# Replacements in an antibody Fv modelled against a STAS domain

An arginine projecting from a helix, met by both antibody chains, marks the binding site on the target, a STAS domain-containing protein from Streptosporangiales. All structures and effects on binding described here are computed, and none has been tested experimentally.

Target sequence: MYDRRPPRSRMTFETDDRARVTLVSHPFGLRITGEIDRGNRHLLAGALTWALLAGSHDIRLDLSGLTFIDVAGMRLIVTAAARLSSDREVILDPISPAVRRVLSLTGWDQAPGLRVCS

Starting Fv: VH: EVQLLESGGDLIQPGGSLRLSCAASGVTLSDYFMSWVRQAPGKGLEWVSIILDADITRYADSVKGRFTISRDNSKNTLYLQMHSLRAEDTAVYYCARENKRYSMDVWGKGTTVTVSS VL: DIVMTQSPSFLSASVGDRVTITCRASQGIGNDLAWYQQKPGKAPKLLIQADGTLHSGVPSRFSGSGSGTEFTLTISSLQPEDFATYYCQQAYGQSVTFGQGTKVEIK

Predicted complex (target, then binder):
């Protein structure tokens, strides 16, 4: 059966100088701060992949400290939401002005499996 | 260091077509949101179009269906293809790069389009 | 579209004056507003970024404030190089809109 435990403390959501991705356990999800661009999108991709596989819960993303994201970065989040089973969502709560800007320009606030709170 | 240079502005008759270019140096255009912004003589700034890093595009209502923004990554050049030009399209056309604060921090010098019969 | 309305349209002031320009949005836009300066014959120049911060290299006499529907650009002590036209720009919606501009003339 599936491993529903949160990652051990040594499982890495590594940070670089520009962004930090950390596990949040209550509610289950991730906190993302700083800037996500071509140079560090892999950190976000890795964290989202882990969250998809780690259990059957909704995935809540605290994006309040995310000061920049490009469309390719937002696509990682939208794609993760689309890969969830129909009884799970990716929940953006809260969002930042950066996230709102990109969601507005893309129209992805209504994407399958995604729920936007602010 | 980051520089944008527009070209291709001309005098053209209504109904005509024109392609504007914006050559970039010191920056990779595909990493940024890029806009065309125009300014009619004696008037204010009017946004025309934006292209995002994943080639998603948006247009002002006044140009939808007539203008197409695009990018050639091998030439690091932004384009604005204009069709069915009208007198009200007469303006200086600027290309502009959005920075990581979603603000247009680098602008070209502009290229002038005049639509006159 | 989100309509941005600037006031005043024209402003005459002396060097050293505190100058205030207002920009009003037709709907709430949070803090998502930038300010630009444009001198005759030149491209616009970014002053205040959409996150409310001063752009690199812009003198500290420029500041932006406000949220929601009402925004203000302030020049604390007007200098001769500050006469120009100023534009606000919303970065909230699916489209981009500018205010109509405020021309600042030095007496």
């Amino acid at each position: 059966m599936y491993d529903r435990r949160p990652p051990r403390s040594r499982m890495t959501f590594e940070t670089d100088d520009r962004a930090r991705v950390t596990l949040v356990s209550h509610p289950f999800g991730l906190r993302i701060t700083g800037e996500i661009d071509r140079g560090n999108r892999h950190l976000l991709a890795g964290a989202l992949t882990w969250a998809l596989l780690a259990g059957s819960h909704d995935i809540r993303l605290d994006l309040s400290g995310l000061t920049f994201i490009d469309v390719a970065g937002m696509r990682l989040i939208v794609t993760a939401a689309a890969r969830l089973s129909s009884d799970r969502e990716v929940i953006l709560d809260p969002i930042s002005p950066a996230v709102r800007r990109v969601l507005s320009l893309t129209g992805w606030d209504q994407a399958p499996g995604l729920r936007v709170c602010s | 260091e980051v520089q944008l240079l527009e070209s291709g502005g001309d005098l053209i008759q209504p109904g005509g077509s024109l392609r504007l270019s914006c050559a970039a140096s010191g920056v990779t255009l595909s990493d940024y949101f890029m806009s065309w912004v125009r300014q009619a003589p004696g008037k204010g700034l009017e946004w025309v179009s934006i292209i995002l890093d994943a080639d998603i595009t948006r247009y002002a209502d006044s140009v939808k269906g007539r203008f197409t923004i695009s990018r050639d990554n091998s030439k690091n050049t932004l384009y604005l293809q204009m069709h069915s030009l009208r007198a009200e399209d007469t303006a200086v056309y600027y290309c502009a790069r959005e920075n990581k604060r979603y603000s247009m921090d680098v602008w070209g010098k502009g290229t002038t389009v005049t639509v006159s019969s | 579209d989100i309509v941005m309305t600037q006031s005043p349209s024209f402003l005459s002031a002396s060097v050293g004056d505190r100058v205030t320009i207002t920009c009003r949005a037709s709907q709430g836009i949070g803090n998502d507003l930038a300010w630009y300066q444009q001198k005759p014959g030149k491209a616009p120049k970014l002053l205040i970024q959409a996150d409310g911060t001063l752009h690199s290299g812009v003198p500290s006499r420029f500041s932006g404030s406000g949220s929601g529907t009402e925004f203000t650009l302030t020049i604390s002590s007007l200098q001769p190089e500050d006469f120009a036209t100023y534009y606000c720009q919303q970065a909230y919606g699916q489209s981009v809109t500018f205010g109509q501009g405020t021309k600042v003339e030095i007496k």

Numbering runs sequentially along each chain. The arginine is target Arg101, and the site also offers hydrophobic side chains, including Phe68, Val71 and Leu105, and further charges of both signs. Each trial is compared with the best design so far, called the reference, which is initially the starting Fv.

## Trial 1: heavy 31

Engineered into the reference, alanine in place of heavy Asp31 is predicted to loosen binding. The CDR-H1 aspartate forms a salt bridge with target Arg38, whereas alanine makes no lasting contact. Losing that charge pair is the likely cost, although light Gln94 also loses a hydrogen bond to target Ser104. The reference stays.

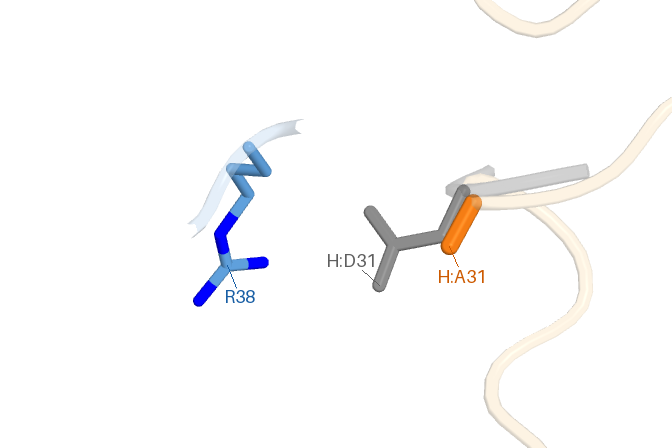
Alanine in place of heavy Asp31 near target Arg38, with old side chains gray, new ones orange and target residues blue in all close-ups. Only one of the repeated predictions is pictured each time, with dashes for its possible hydrogen bonds; a bond that most other predictions lack is treated as absent in the text.

## Trial 2: light 30

Aspartate in place of light Gly30 leaves the Fv a weaker predicted binder. Glycine at this CDR-L1 position has no steady partner, while aspartate lies against target Arg100 and forms a salt bridge with it. These apparently favorable contacts do not explain the decline, and the replacement is dropped.

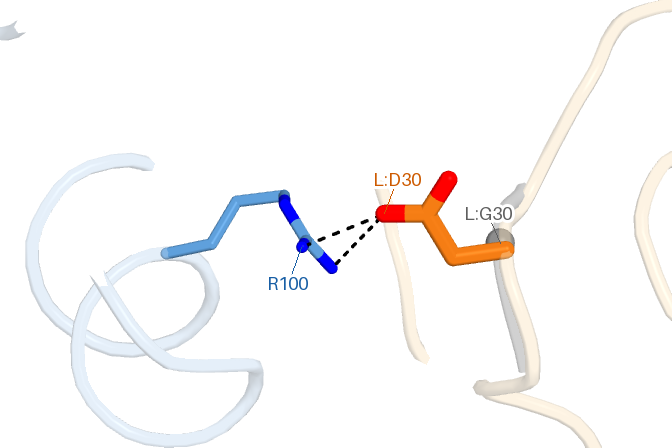
Aspartate in place of light Gly30, with target Arg100.

## Trial 3: heavy 53 and light 92

Glycine in place of heavy Asp53, with glutamine in place of light Tyr92, seems to hurt predicted binding severely. In the reference, the aspartate hydrogen-bonds to the backbone of target Val71 and Ala72, and the tyrosine rests on target Arg100. The variant cannot be placed reliably, so the cause is unresolved. Neither replacement is kept.

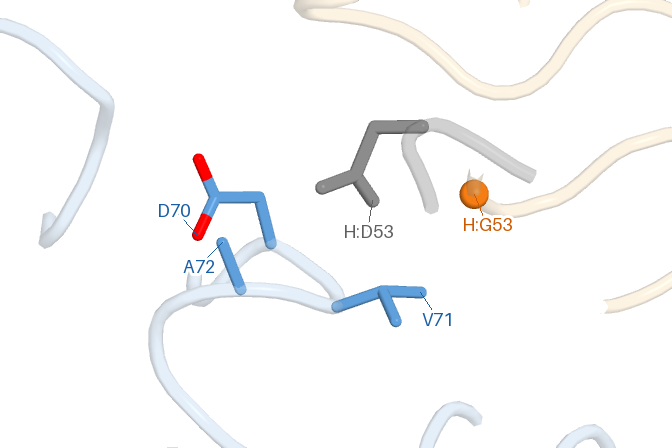
Glycine in place of heavy Asp53, with target Asp70, Val71 and Ala72.

## Trial 4: heavy 30 and 98, light 32

Glycine in place of heavy Ser30, phenylalanine in place of heavy Glu98 and isoleucine in place of light Asp32 lower predicted affinity sharply. The serine has no regular contact, but the glutamate pairs with target Arg101 and the aspartate with target Arg100. Removing both acids plausibly leaves these arginines uncompensated, though the variant's binding geometry is uncertain. The reference is unchanged.

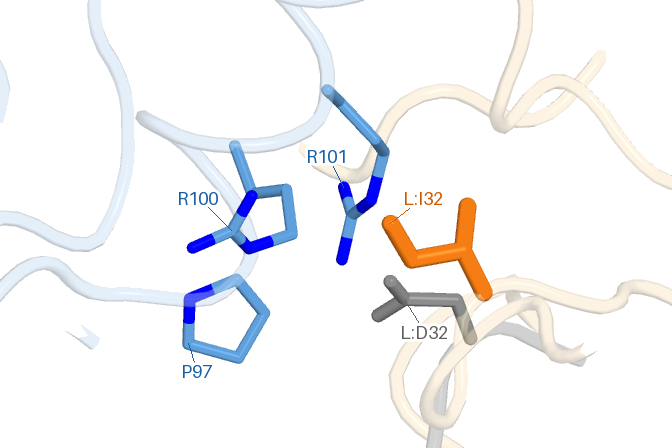
Isoleucine in place of light Asp32, with target Pro97, Arg100 and Arg101.

## Trial 5: heavy 100, light 30 and 96

Engineered into the reference, arginine in place of heavy Lys100, aspartate in place of light Gly30 and threonine in place of light Val96 tighten modelled binding. Like the lysine, the CDR-H3 arginine bridges target Glu35 and Asp37 and touches Phe68, despite nearby target Arg18. Threonine's hydroxyl group allows a hydrogen bond to target Arg101, which valine only grazes. Light Asp30 again pairs with target Arg100, but its poor showing alone suggests that the gain depends on one or both companions. All three are carried forward.

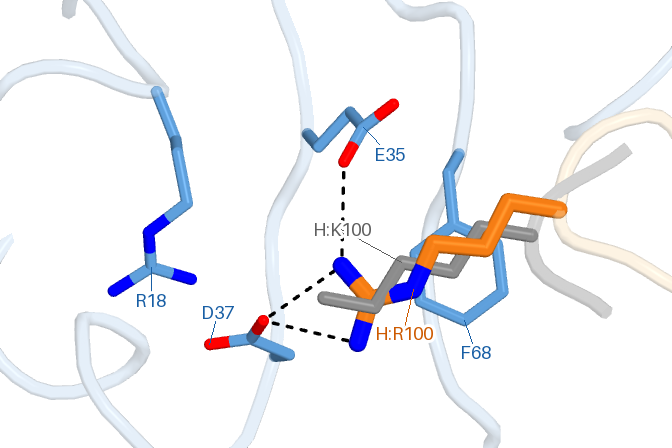
Arginine in place of heavy Lys100, with target Arg18, Glu35, Asp37 and Phe68.

## Trial 6: heavy 56 and light 30

Serine in place of heavy Ile56, with asparagine in place of light Asp30, leaves a weaker binder in the predictions. The small, polar serine gives up isoleucine's contact with target Thr106 and Trp108, and neutral asparagine touches target Arg100 without a salt bridge. Heavy Asp53 gains a bridge to target Arg75, but it and heavy Arg58 lose hydrogen bonds to the target backbone, suggesting a poorer CDR-H2 fit. The reference stands.

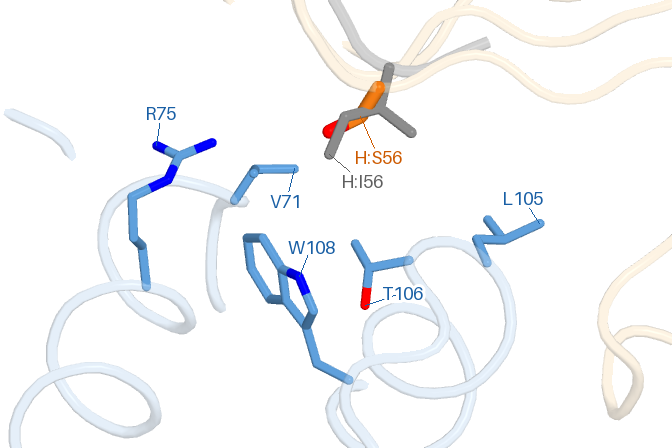
Serine in place of heavy Ile56, with target Val71, Arg75, Leu105, Thr106 and Trp108.

## Trial 7: light 94

Arginine in place of light Gln94 seems to help predicted binding. This CDR-L3 position exchanges a backbone hydrogen bond to target Ser104 for a salt bridge with target Asp109. The long, positive side chain probably helps by reaching an acid beside the site, and it enters the reference.

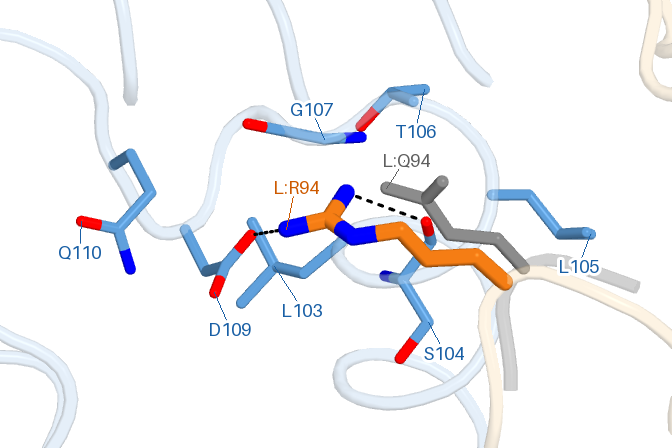
Arginine in place of light Gln94, with target Ser104, Leu105 and Asp109.

## Trial 8: heavy 53 and 102, light 32

Valine in place of heavy Asp53, leucine in place of heavy Tyr102 and methionine in place of light Asp32 keep predicted affinity about unchanged. Valine still touches target Val71 but loses the hydrogen bond. Leucine retains target Ala98 and Arg101 and adds Pro97, giving up tyrosine's contacts with Phe68, Val102 and the Ile69 backbone. Methionine trades the salt bridge to target Arg100 for contact with Pro97, Arg100 and Arg101. New nonpolar contact may offset the losses, but the reference is retained.

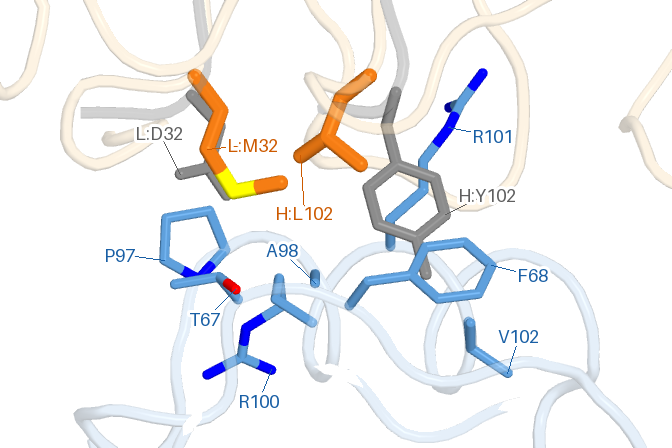
Leucine in place of heavy Tyr102 and methionine in place of light Asp32, with target Phe68, Pro97, Ala98, Arg100 and Arg101.

## Trial 9: light 91 and 93

Engineered into the reference, isoleucine in place of light Ala91 and asparagine in place of light Gly93 roughly preserve computed binding. Isoleucine meets target Arg101 as alanine does, and asparagine, like glycine, only brushes the target. Light Tyr92 loses its hydrogen bond to target Ser104, and light Arg94 its salt bridge, without evident net cost. Neither replacement is adopted.

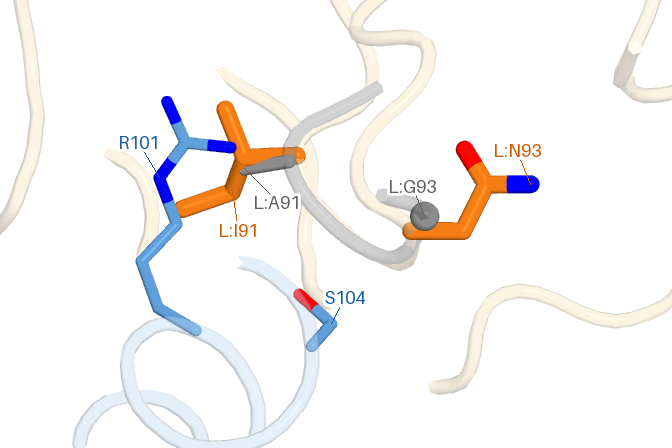
Isoleucine in place of light Ala91 and asparagine in place of light Gly93, with target Arg101 and Ser104.

## Trial 10: heavy 52 and light 30

Serine in place of heavy Leu52, with tryptophan in place of light Asp30, leaves the Fv a stronger predicted binder. Serine keeps contact with target Val71 but releases Leu105. Its smaller size may let CDR-H2 settle closer, since heavy Asp53 and Ala54 now engage target Ala72. Tryptophan gives up the salt bridge but lies against target Arg100 and Ser118, and its broad ring suits an arginine neighbor. The pair is carried forward with credit unresolved, although the contacts of heavy Ile56 with target Trp108 and light Arg94 with target Asp109 lapse.

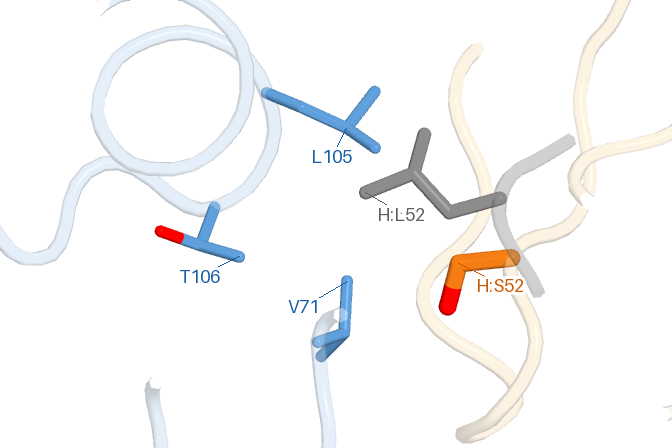
Serine in place of heavy Leu52, with target Val71, Leu105 and Thr106.

## Trial 11: heavy 31 and 53, light 92

Isoleucine in place of heavy Asp31, threonine in place of heavy Asp53 and phenylalanine in place of light Tyr92 seem to hurt predicted binding greatly. Phenylalanine preserves tyrosine's contacts, so the heavy replacements are the likelier cause. Isoleucine cannot pair with target Arg38, and threonine loses the hydrogen bonds to the backbone of target Val71 and Ala72. Heavy Arg58 also releases target Thr106. The reference stays.

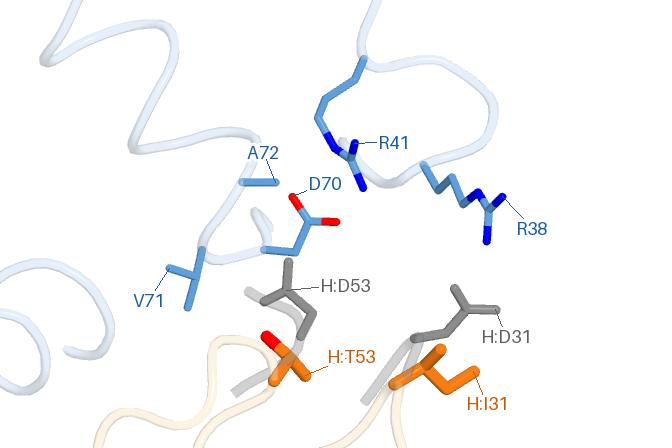
Isoleucine in place of heavy Asp31 and threonine in place of heavy Asp53, with target Arg38, Asp70, Val71 and Ala72.

## Trial 12: light 91 and 94

Glutamate in place of light Ala91 and glutamine in place of light Arg94 keep modelled affinity essentially level. Glutamate turns a marginal contact with target Arg101 into a salt bridge, perhaps redundant because heavy Glu98 already supplies one. Glutamine keeps the backbone hydrogen bond that arginine makes to target Ser104 in this reference, and adds contact with Leu105. Neither is kept.

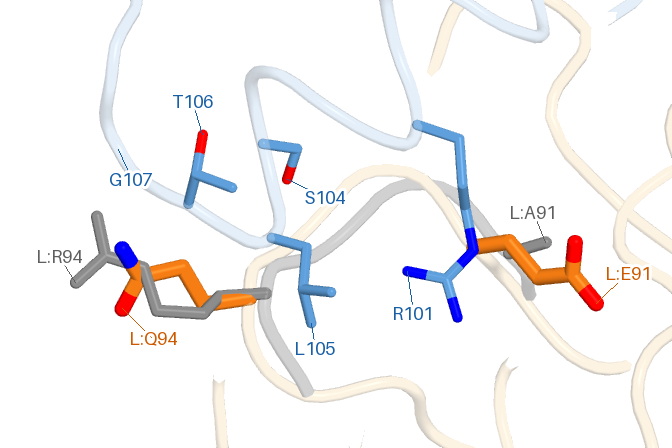
Glutamate in place of light Ala91 and glutamine in place of light Arg94, with target Arg101, Ser104 and Leu105.

## Trial 13: heavy 50 and 98

Engineered into the reference, tyrosine in place of heavy Ile50 and aspartate in place of heavy Glu98 are predicted to loosen binding greatly. Tyrosine scarcely meets target Leu105, against which isoleucine fits, and heavy Arg58 loses contacts with target Leu105 and Thr106. Aspartate keeps the charge but loses the salt bridge to target Arg101, probably because it is too short. Both are discarded.

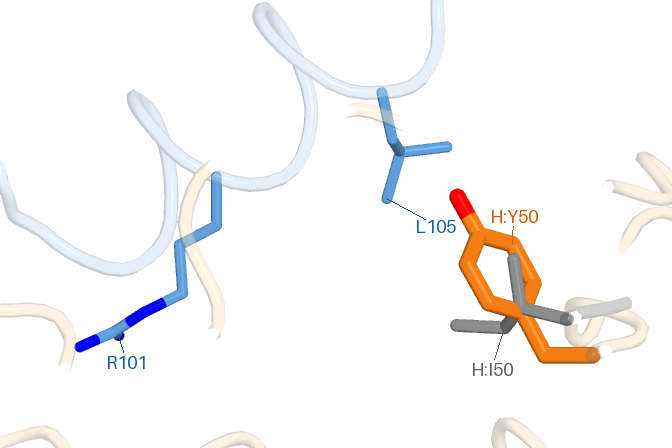
Tyrosine in place of heavy Ile50, with target Arg101 and Leu105.

## Trial 14: heavy 58 and light 93

Lysine in place of heavy Arg58, with glutamine in place of light Gly93, leaves a much weaker predicted binder. Lysine still touches target Leu105 but lacks the guanidinium group and loses the hydrogen bonds to the backbone of Leu105 and Thr106. Glutamine loses glycine's backbone bond to target Ser104. Target Arg101 also switches partner from heavy Glu98 to light Asp32, suggesting a wider disturbance. The reference holds.

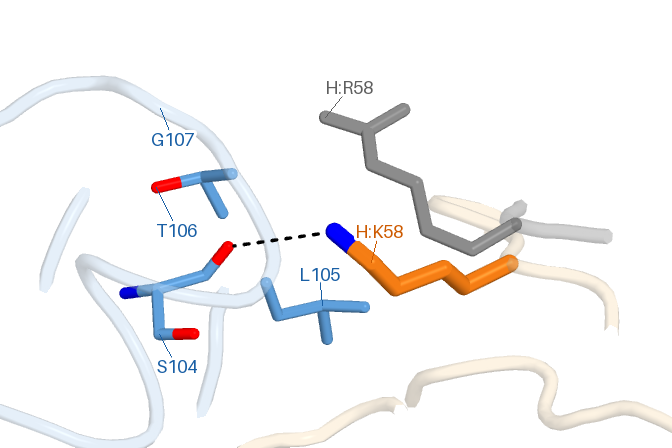
Lysine in place of heavy Arg58, with target Ser104, Leu105, Thr106 and Gly107.

## Trial 15: heavy 58 and 98, light 93

Leucine in place of heavy Arg58, proline in place of heavy Glu98 and lysine in place of light Gly93 seem to hurt computed binding severely. Leucine cannot donate arginine's hydrogen bonds, proline cannot pair with target Arg101, and lysine adds bulk where glycine meets target Ser104. No dependable binding mode emerges, so these explanations remain tentative, and none of the replacements is kept.

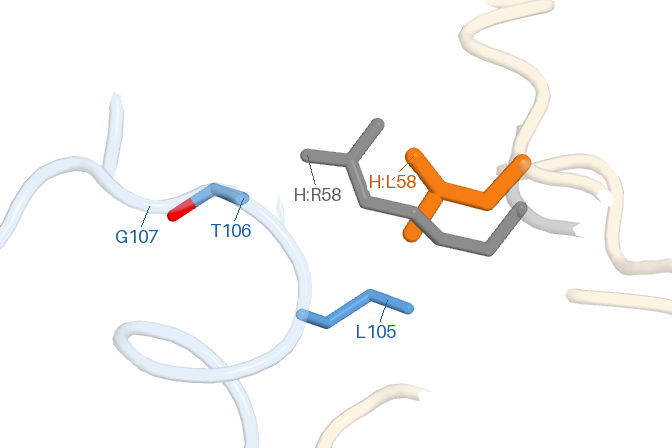
Leucine in place of heavy Arg58, laid onto the reference pose, with target Leu105, Thr106 and Gly107.

## The resulting design and what the site favors

The best design comes from Trial 10, with a confidently modelled interface and far better predicted binding than the starting Fv. It differs from the start at heavy Ser52 and Arg100 and at light Trp30, Arg94 and Thr96.

Final Fv: VH: EVQLLESGGDLIQPGGSLRLSCAASGVTLSDYFMSWVRQAPGKGLEWVSIISDADITRYADSVKGRFTISRDNSKNTLYLQMHSLRAEDTAVYYCARENRRYSMDVWGKGTTVTVSS VL: DIVMTQSPSFLSASVGDRVTITCRASQGIWNDLAWYQQKPGKAPKLLIQADGTLHSGVPSRFSGSGSGTEFTLTISSLQPEDFATYYCQQAYGRSTTFGQGTKVEIK

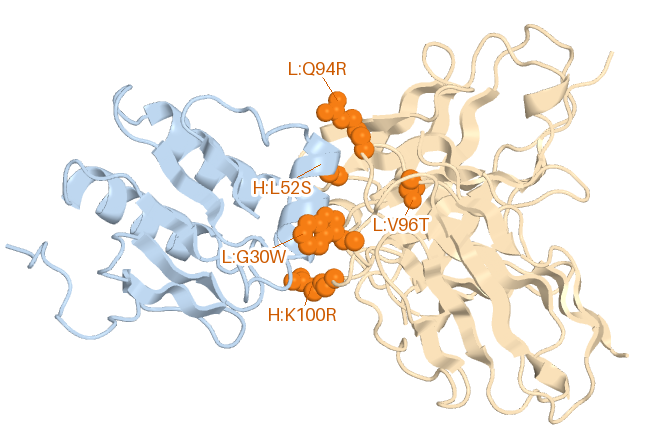
The final complex, with the target pale blue, the binder pale orange and side chains that differ from the start as orange spheres.

The predictions favor well-placed charge partners: aspartate at heavy 31 for target Arg38, the longer glutamate at heavy 98 for target Arg101, and a base at heavy 100 for target Glu35 and Asp37. They also favor hydrogen bonds to the target backbone from heavy Arg58 and Asp53, although valine at heavy 53 is tolerated in one combination. Heavy Phe33, Ile50, Ile56 and Tyr102 supply nonpolar contact across target Val71, Leu105, Thr106 and Phe68.

A small heavy 52 is favored together with an aromatic light 30, and threonine at light 96 offers target Arg101 a polar partner. Arginine at light 94 helps when introduced, but its salt bridge does not persist.

The predictions argue against removing the acid at heavy 31 and, from combined replacements only, against altering heavy Glu98 or Arg58, enlarging heavy Ile50 or shrinking heavy Ile56. Extra acids facing target arginines that already have partners bring no demonstrated gain.